Engineer: The target is a bacterial Ryanodine receptor Ryr domain-containing protein.

Target sequence: MKIQEIASVCHEANRELCNALRDPSQRPWMEAEEWQRASAIAGVQFCLDNPKAPASANHNAWLKQKKAEGWVYGGVKDPVKKTHPCMVPYKDLPKEQQAKDHLFKAIVSALAPLLEG

Starting nanobody, numbered sequentially along the chain: EVQLVESGGGVVQPGGSLRLSCAASGFIFSTFLMSWVRQAPGKGPEWVSSIMSSGSLKLYADSVKGRFTISRDNSKNTLYLQMNSLRPEDTALYYCAKEFPYRFDFEYSSQGTLVTVSS

Predicted starting complex, target first:
Amino acid sequence: MKIQEIASVCHEANRELCNALRDPSQRPWMEAEEWQRASAIAGVQFCLDNPKAPASANHNAWLKQKKAEGWVYGGVKDPVKKTHPCMVPYKDLPKEQQAKDHLFKAIVSALAPLLEG
Amino acid sequence: EVQLVESGGGVVQPGGSLRLSCAASGFIFSTFLMSWVRQAPGKGPEWVSSIMSSGSLKLYADSVKGRFTISRDNSKNTLYLQMNSLRPEDTALYYCAKEFPYRFDFEYSSQGTLVTVSS
């Protein structure tokens, strides 16, 4: 398998999970914007480079940096007020959001042995 | 304080080249996926290119593949975009942005550097 194929599996799994949670906003892989596909591919590469990192690692690093930038929790993302709804500890993110992180990592780990090269 | 400061924009003729730089401070540059985004007059933001924190993977929008090269120097906290074979449609305000891999949330905030491609 190629890395972009692993990324497409991750994307489609997340899309179906979102549908189950009544969020139909995700487009099929081939209809996703180029930046969304690129972000998924970069996410797969991150998991391959960091196989022992927990599912929370990216959120915790993001949270630390946003706090240093002066961002605080707010129900709506507002760059002027520097508020963001995900400015909470990982354990306080909605369970469905945490599940998405675990699902992504699990799929990459399962498919990594099938990578070409 | 986090700062992303773009430079290297200017006016060039079609077929010309420019090299953009983004100087980063106030965060651990080497841990972030970095991206270039551009916004043409009257249009929405368009993703251009991304590079992994280690530089191990580089990704490009189809519109710039083969013409643009993204790079980074983690020792200098600097992101680069080498733009060759420039076309009038590359005219835009160019921004750098930082992103976490697992986050499917695109974020950017900066003044940008203007690239104008015209004869």

Analyst: Every structure and effect here is a computed prediction, with no experimental confirmation.

Engineer: Would L to F at position 57 of the binder likely compromise its hold on the target?

Analyst: Unlikely; the predicted hold stays about the same. Leucine rests against target Q45, and the larger ring also reaches target I3 and I41. The extra contact brings no clear benefit, so the starting design remains the parent.

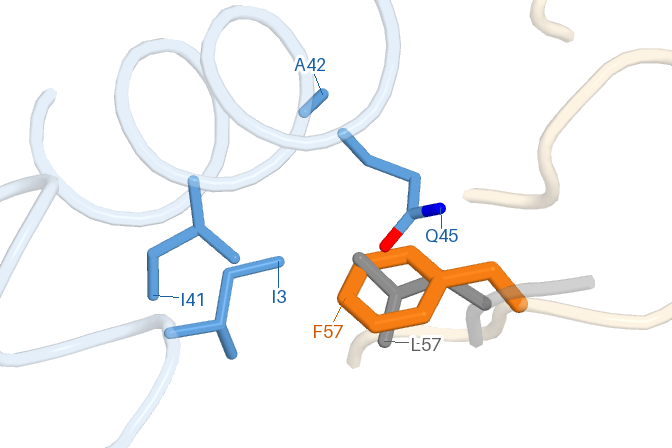
L to F at position 57 near target I3, I41 and Q45, with the old side chain gray, the new one orange and target residues blue. In every panel, a dashed line is a polar contact in that particular model; the text counts only contacts that most of the models share.

Engineer: Are L to T at position 57 and Y to V at position 102 likely to make the binder stickier?

Analyst: No, it is predicted to be far less sticky. In the parent, binder L57 meets target Q45 and binder Y102 meets target F104, but the variant has no reliable placement. Both swaps remove nonpolar surface, so either could be responsible.

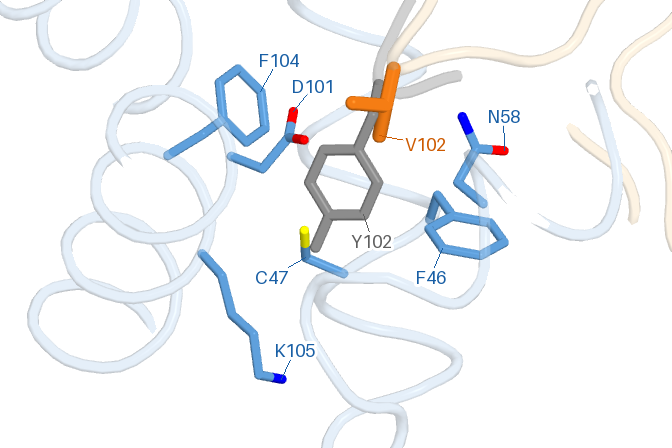
Y to V at position 102, near target F46, C47, N58 and F104.

Engineer: Is F to H at position 32 with F to I at position 106 an upgrade or a downgrade?

Analyst: Neither; a sideways move in predicted binding. Histidine keeps the contact with target Q65, and isoleucine reaches target W35, where the old ring had no stable contact. Neither swap is kept.

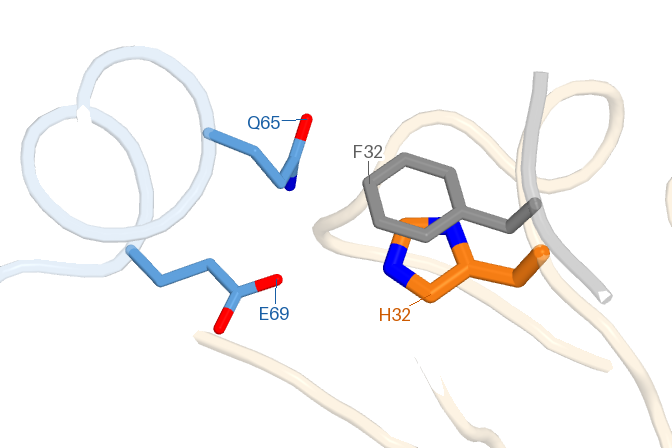
F to H at position 32, near target Q65 and E69.

Engineer: Is binding preserved, improved or reduced following K to Y at position 98 and E to I at position 107?

Analyst: Predicted binding is preserved. The salt bridge from position 98 to target E69 becomes a hydrogen bond, and that from 107 to target K66 disappears. These charge pairs seem replaceable, but the parent stays.

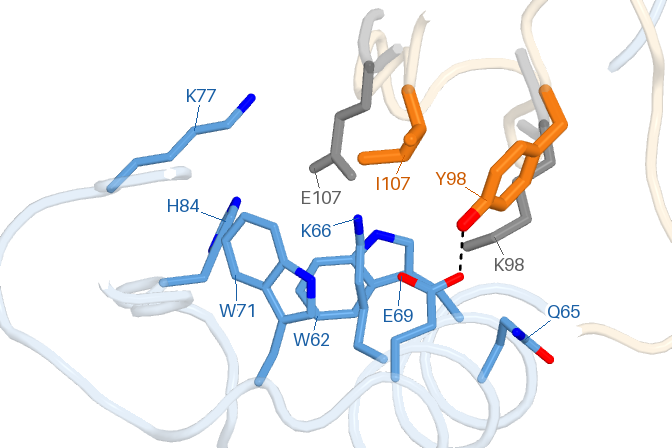
K to Y at position 98 and E to I at position 107, near target K66 and E69.

Engineer: What happens to affinity with F to V at position 100?

Analyst: Computed affinity holds steady. Valine still touches target N58 and W62 while letting go of A61, suggesting that a smaller nonpolar group suffices. The parent keeps phenylalanine.

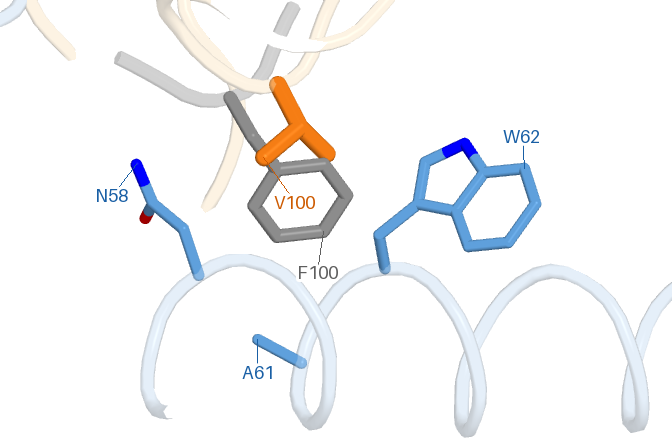
F to V at position 100, near target N58, A61 and W62.

Engineer: Would L to W at position 57 and F to R at position 100 compromise the hold?

Analyst: Yes, the predicted hold weakens greatly. Binder L57 lay against target Q45, and binder F100 against target N58, A61 and W62; now no dependable binding pose emerges. Burying arginine's charge may be costly, or tryptophan may be too bulky.

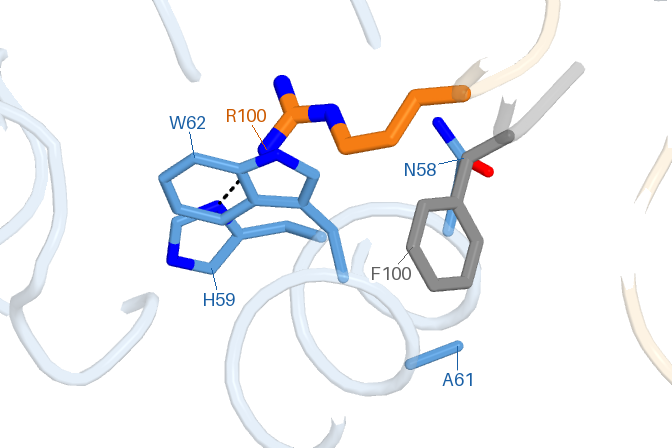
F to R at position 100, near target N58, H59, A61 and W62.

Engineer: Are P to I at position 101 and F to L at position 106 likely to make the binder stickier?

Analyst: Yes, it is predicted to be stickier, and becomes the parent. Proline touched target F46; isoleucine adds target A42 and a backbone hydrogen bond to target N58. Leucine picks up target W35, while binder D62 loses its contact with the similarly charged target E34. Better nonpolar coverage may explain the gain, though neither swap can take sole credit.

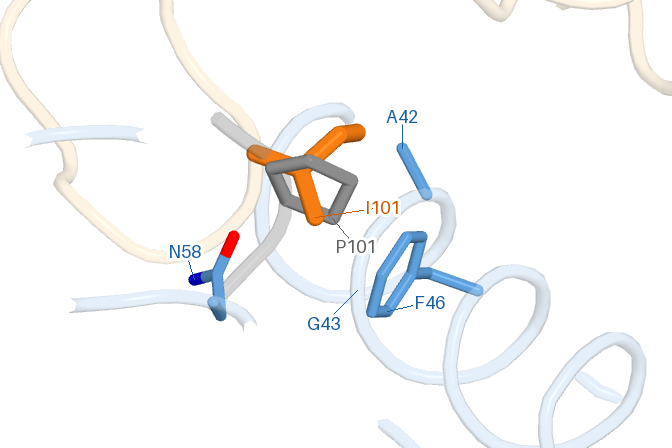
P to I at position 101, near target A42, G43, F46 and N58.

Engineer: Is L to I at position 57 with Y to H at position 102 an upgrade or a downgrade?

Analyst: A large predicted downgrade, with the binder's placement uncertain. Leucine covered target I41 and Q45, and tyrosine lay among target G43, C47, N58 and F104. A smaller, more polar ring may suit that pocket poorly, but isoleucine's branching could also matter.

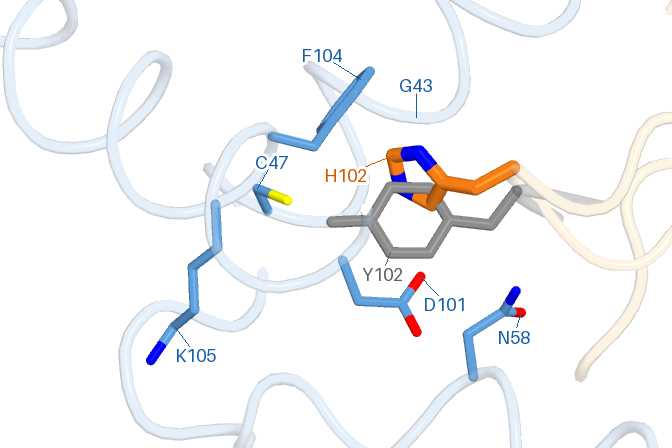
Y to H at position 102, near target G43, C47, N58 and F104.

Engineer: Is binding preserved, improved or reduced following S to G at position 56?

Analyst: Preserved, by prediction. Serine only grazes target Q45 and D49, and glycine makes no lasting contact, so there seems little to lose. Serine stays.

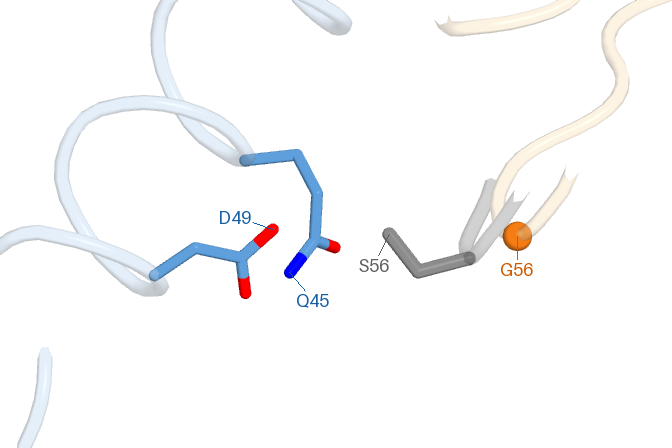
S to G at position 56, near target Q45 and D49.

Engineer: What happens to affinity with L to I at position 59 and F to L at position 104?

Analyst: Predicted affinity falls sharply, and the variant cannot be placed reliably. Binder L59 sat on target A38 and I41, and binder F104 on target S39 and A40. Both replacements are still hydrophobic, so shape probably matters at one site or both.

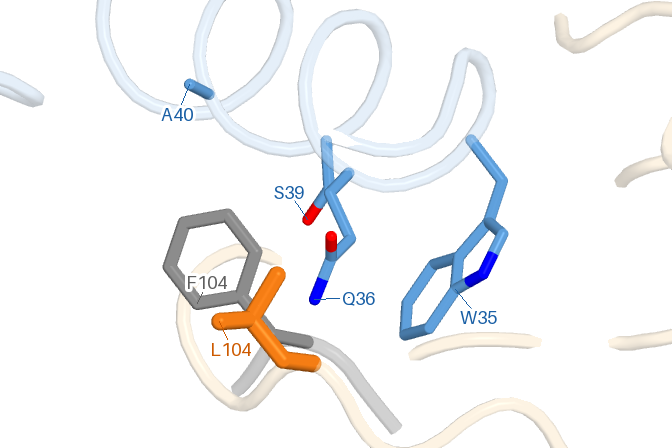
F to L at binder position 104, near target W35, Q36, S39 and A40.

Engineer: Would D to W at position 105 and L to G at position 106 compromise the hold?

Analyst: Yes, the expected hold is far weaker, with no trustworthy pose. Aspartate formed a salt bridge with target K77, and leucine leaned on target W35. Losing either could hurt, as could glycine's added flexibility.

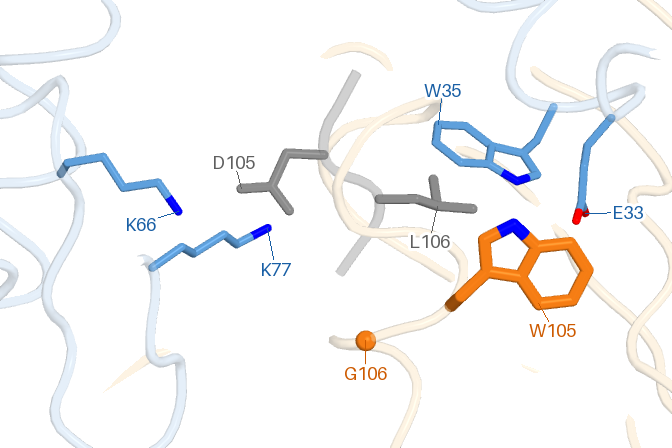
D to W at position 105 and L to G at position 106, laid onto the parent's pose near target W35 and K77.

Engineer: Is Y to F at position 102 likely to make the binder stickier?

Analyst: Yes, it is predicted to be far stickier, and becomes the parent. The ring keeps target G43, N58 and F104 and trades C47 for F46. Elsewhere, binder S56 gains a hydrogen bond to target D49, and binder R103 leaves target H59. This step removes only a hydroxyl, suggesting that the largely nonpolar pocket prefers a ring without a polar tip.

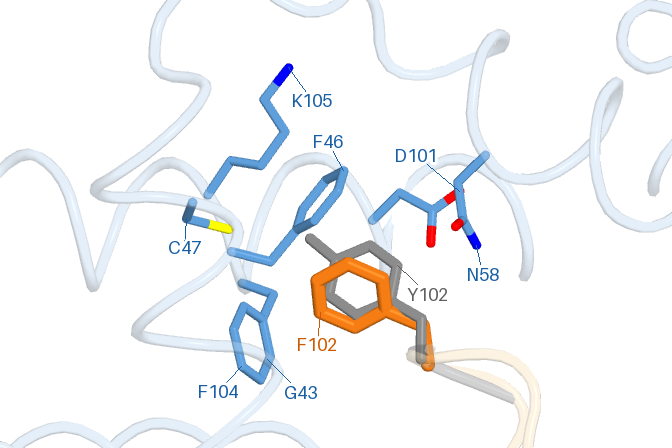
Y to F at position 102, near target G43, F46, N58 and F104.

Engineer: Is M to F at position 52 with E to I at position 99 an upgrade or a downgrade?

Analyst: A large computed downgrade, leaving the pose unresolved. Methionine fitted against target A42, Q45 and F46, where a rigid ring may crowd. Isoleucine also cannot replace glutamate's hydrogen bond to target S39, so either swap may contribute.

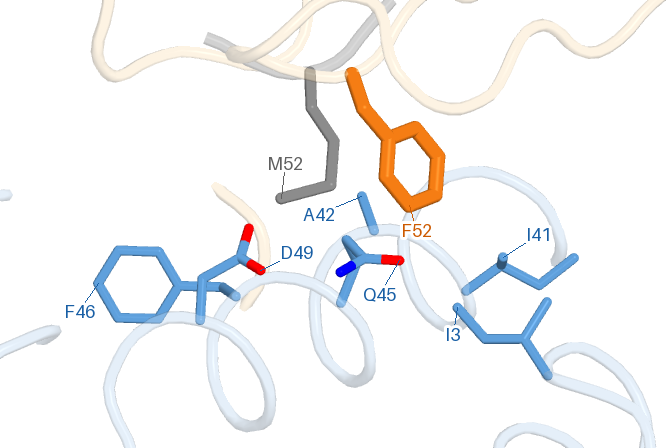
M to F at position 52, near target A42, Q45 and F46.

Engineer: Is binding preserved, improved or reduced following F to Q at position 102 and R to Y at position 103?

Analyst: Predicted binding is greatly reduced. Glutamine hydrogen-bonds to target N58 but gives up the ring's packing. Tyrosine keeps arginine's contact with target W62 and adds a hydrogen bond to target H59. The new polar bonds apparently cannot make up for vacating the pocket.

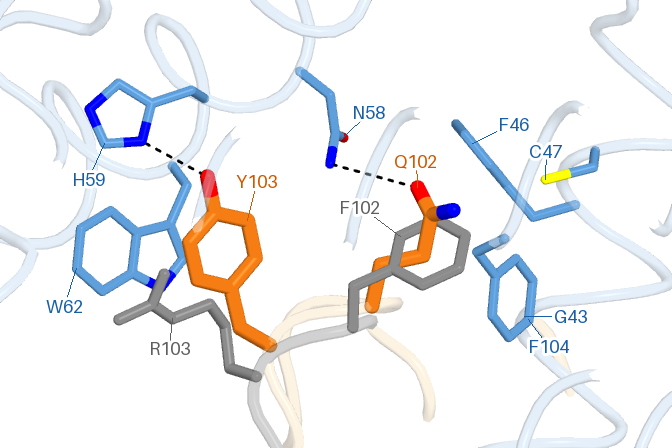
F to Q at position 102 and R to Y at position 103, near target F46, N58, H59 and W62.

Engineer: What happens to affinity with F to H at position 27 and M to H at position 52?

Analyst: Modelled affinity falls steeply. Position 27 loses its faint contact with target Q65 and E69. Position 52 keeps target A42 and Q45 but loses F46, and binder S56 loses its bond to target D49. Histidine may be too polar at either site.

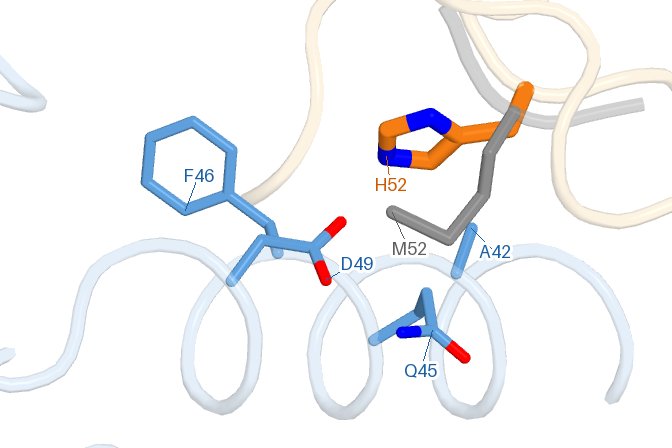
M to H at position 52, near target A42, Q45, F46 and D49.

Engineer: Would F to L at position 32 and M to L at position 52 compromise the hold?

Analyst: Unlikely; the predicted hold tightens, giving a new parent. Binder L32 still meets target Q65, and binder L52 still meets target A42, Q45 and F46. Nearby, binder F27 settles against target E69, and binder I28 against target K64 and A68. The pair may let that loop sit closer.

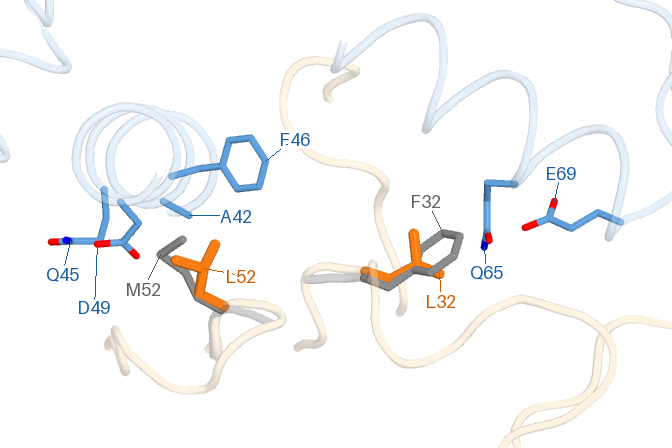
F to L at position 32 and M to L at position 52, near target A42, Q45, F46 and Q65.

Engineer: Are F to S at position 27 and L to V at position 57 likely to make the binder stickier?

Analyst: No, it is expected to be much less sticky. Serine loses target E69, and valine keeps target Q45 but loses I41 and A42. Binder V2 and I28 also shed contacts. Both replacements seem too short for the surfaces previously covered.

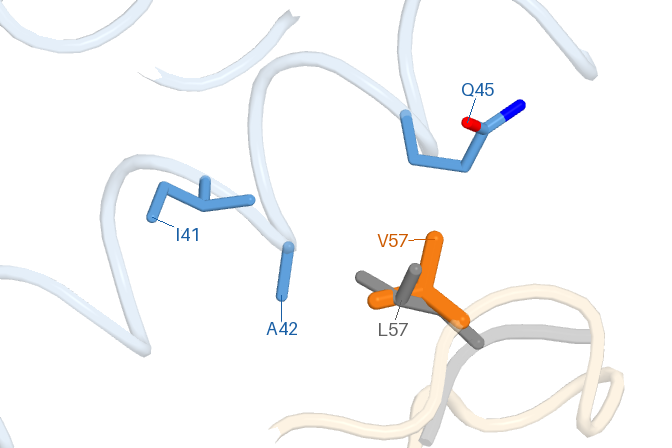
L to V at position 57, near target I41, A42 and Q45.

Engineer: Is R to S at position 103 an upgrade or a downgrade?

Analyst: Neither; the prediction is a sideways move. Serine gives up arginine's contact with target W62, which therefore seems to contribute little. The parent keeps arginine.

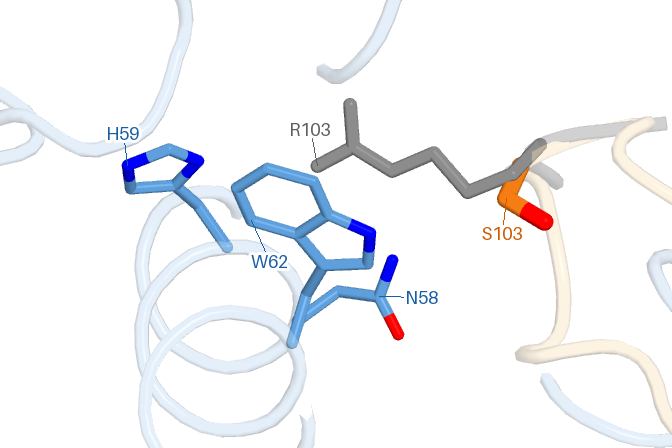
R to S at position 103, near target N58, H59 and W62.

Engineer: Is binding preserved, improved or reduced following R to D at position 103 and L to R at position 106?

Analyst: Computed binding is much reduced. Aspartate hydrogen-bonds to target W62, and the new arginine touches target W35 as leucine did. However, binder L33, F102 and F104 lose target S39, F46 and A40 respectively. The changed charges may unsettle neighboring packing.

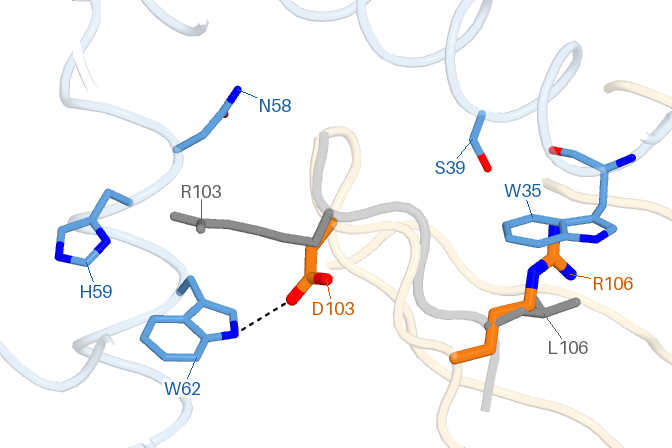
R to D at position 103 and L to R at position 106, near target W35, S39 and W62.

Engineer: Which design comes out best overall?

Analyst: The one carrying F to L at position 32, M to L at position 52, P to I at position 101, Y to F at position 102 and F to L at position 106. Its predicted binding is far better than the starting design's, and its interface is modelled with confidence.

Final sequence: EVQLVESGGGVVQPGGSLRLSCAASGFIFSTLLMSWVRQAPGKGPEWVSSILSSGSLKLYADSVKGRFTISRDNSKNTLYLQMNSLRPEDTALYYCAKEFIFRFDLEYSSQGTLVTVSS

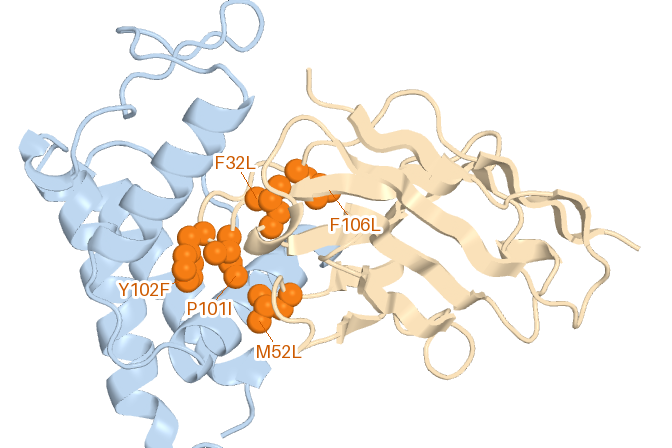
The final complex, with the target pale blue, the binder pale orange and side chains that differ from the start as orange spheres.

Engineer: What does this target want from a binder?

Analyst: The predictions favor closely fitting nonpolar side chains along its helices. The clearest case is binder F102, in the pocket formed by target G43, F46, C47, N58 and F104. Paired swaps support binder L52 and I101 over target A42 and F46, binder L106 on target W35, and binder L32 on target Q65.

They also favor keeping binder F27, L57, L59 and F104 for packing, and binder E99 and D105 for polar bonds to target S39 and K77, though that evidence comes from paired swaps too. There is latitude for glycine at binder position 56, phenylalanine at 57, valine at 100 and serine at 103, and the charges at 98 and 107 appear replaceable.

They disfavor combinations that put small or polar residues at binder position 102, rings at 52, beta-branched residues at 57, arginine at 100, or glycine or arginine at 106. Above all, they argue against trading nonpolar packing for extra hydrogen bonds.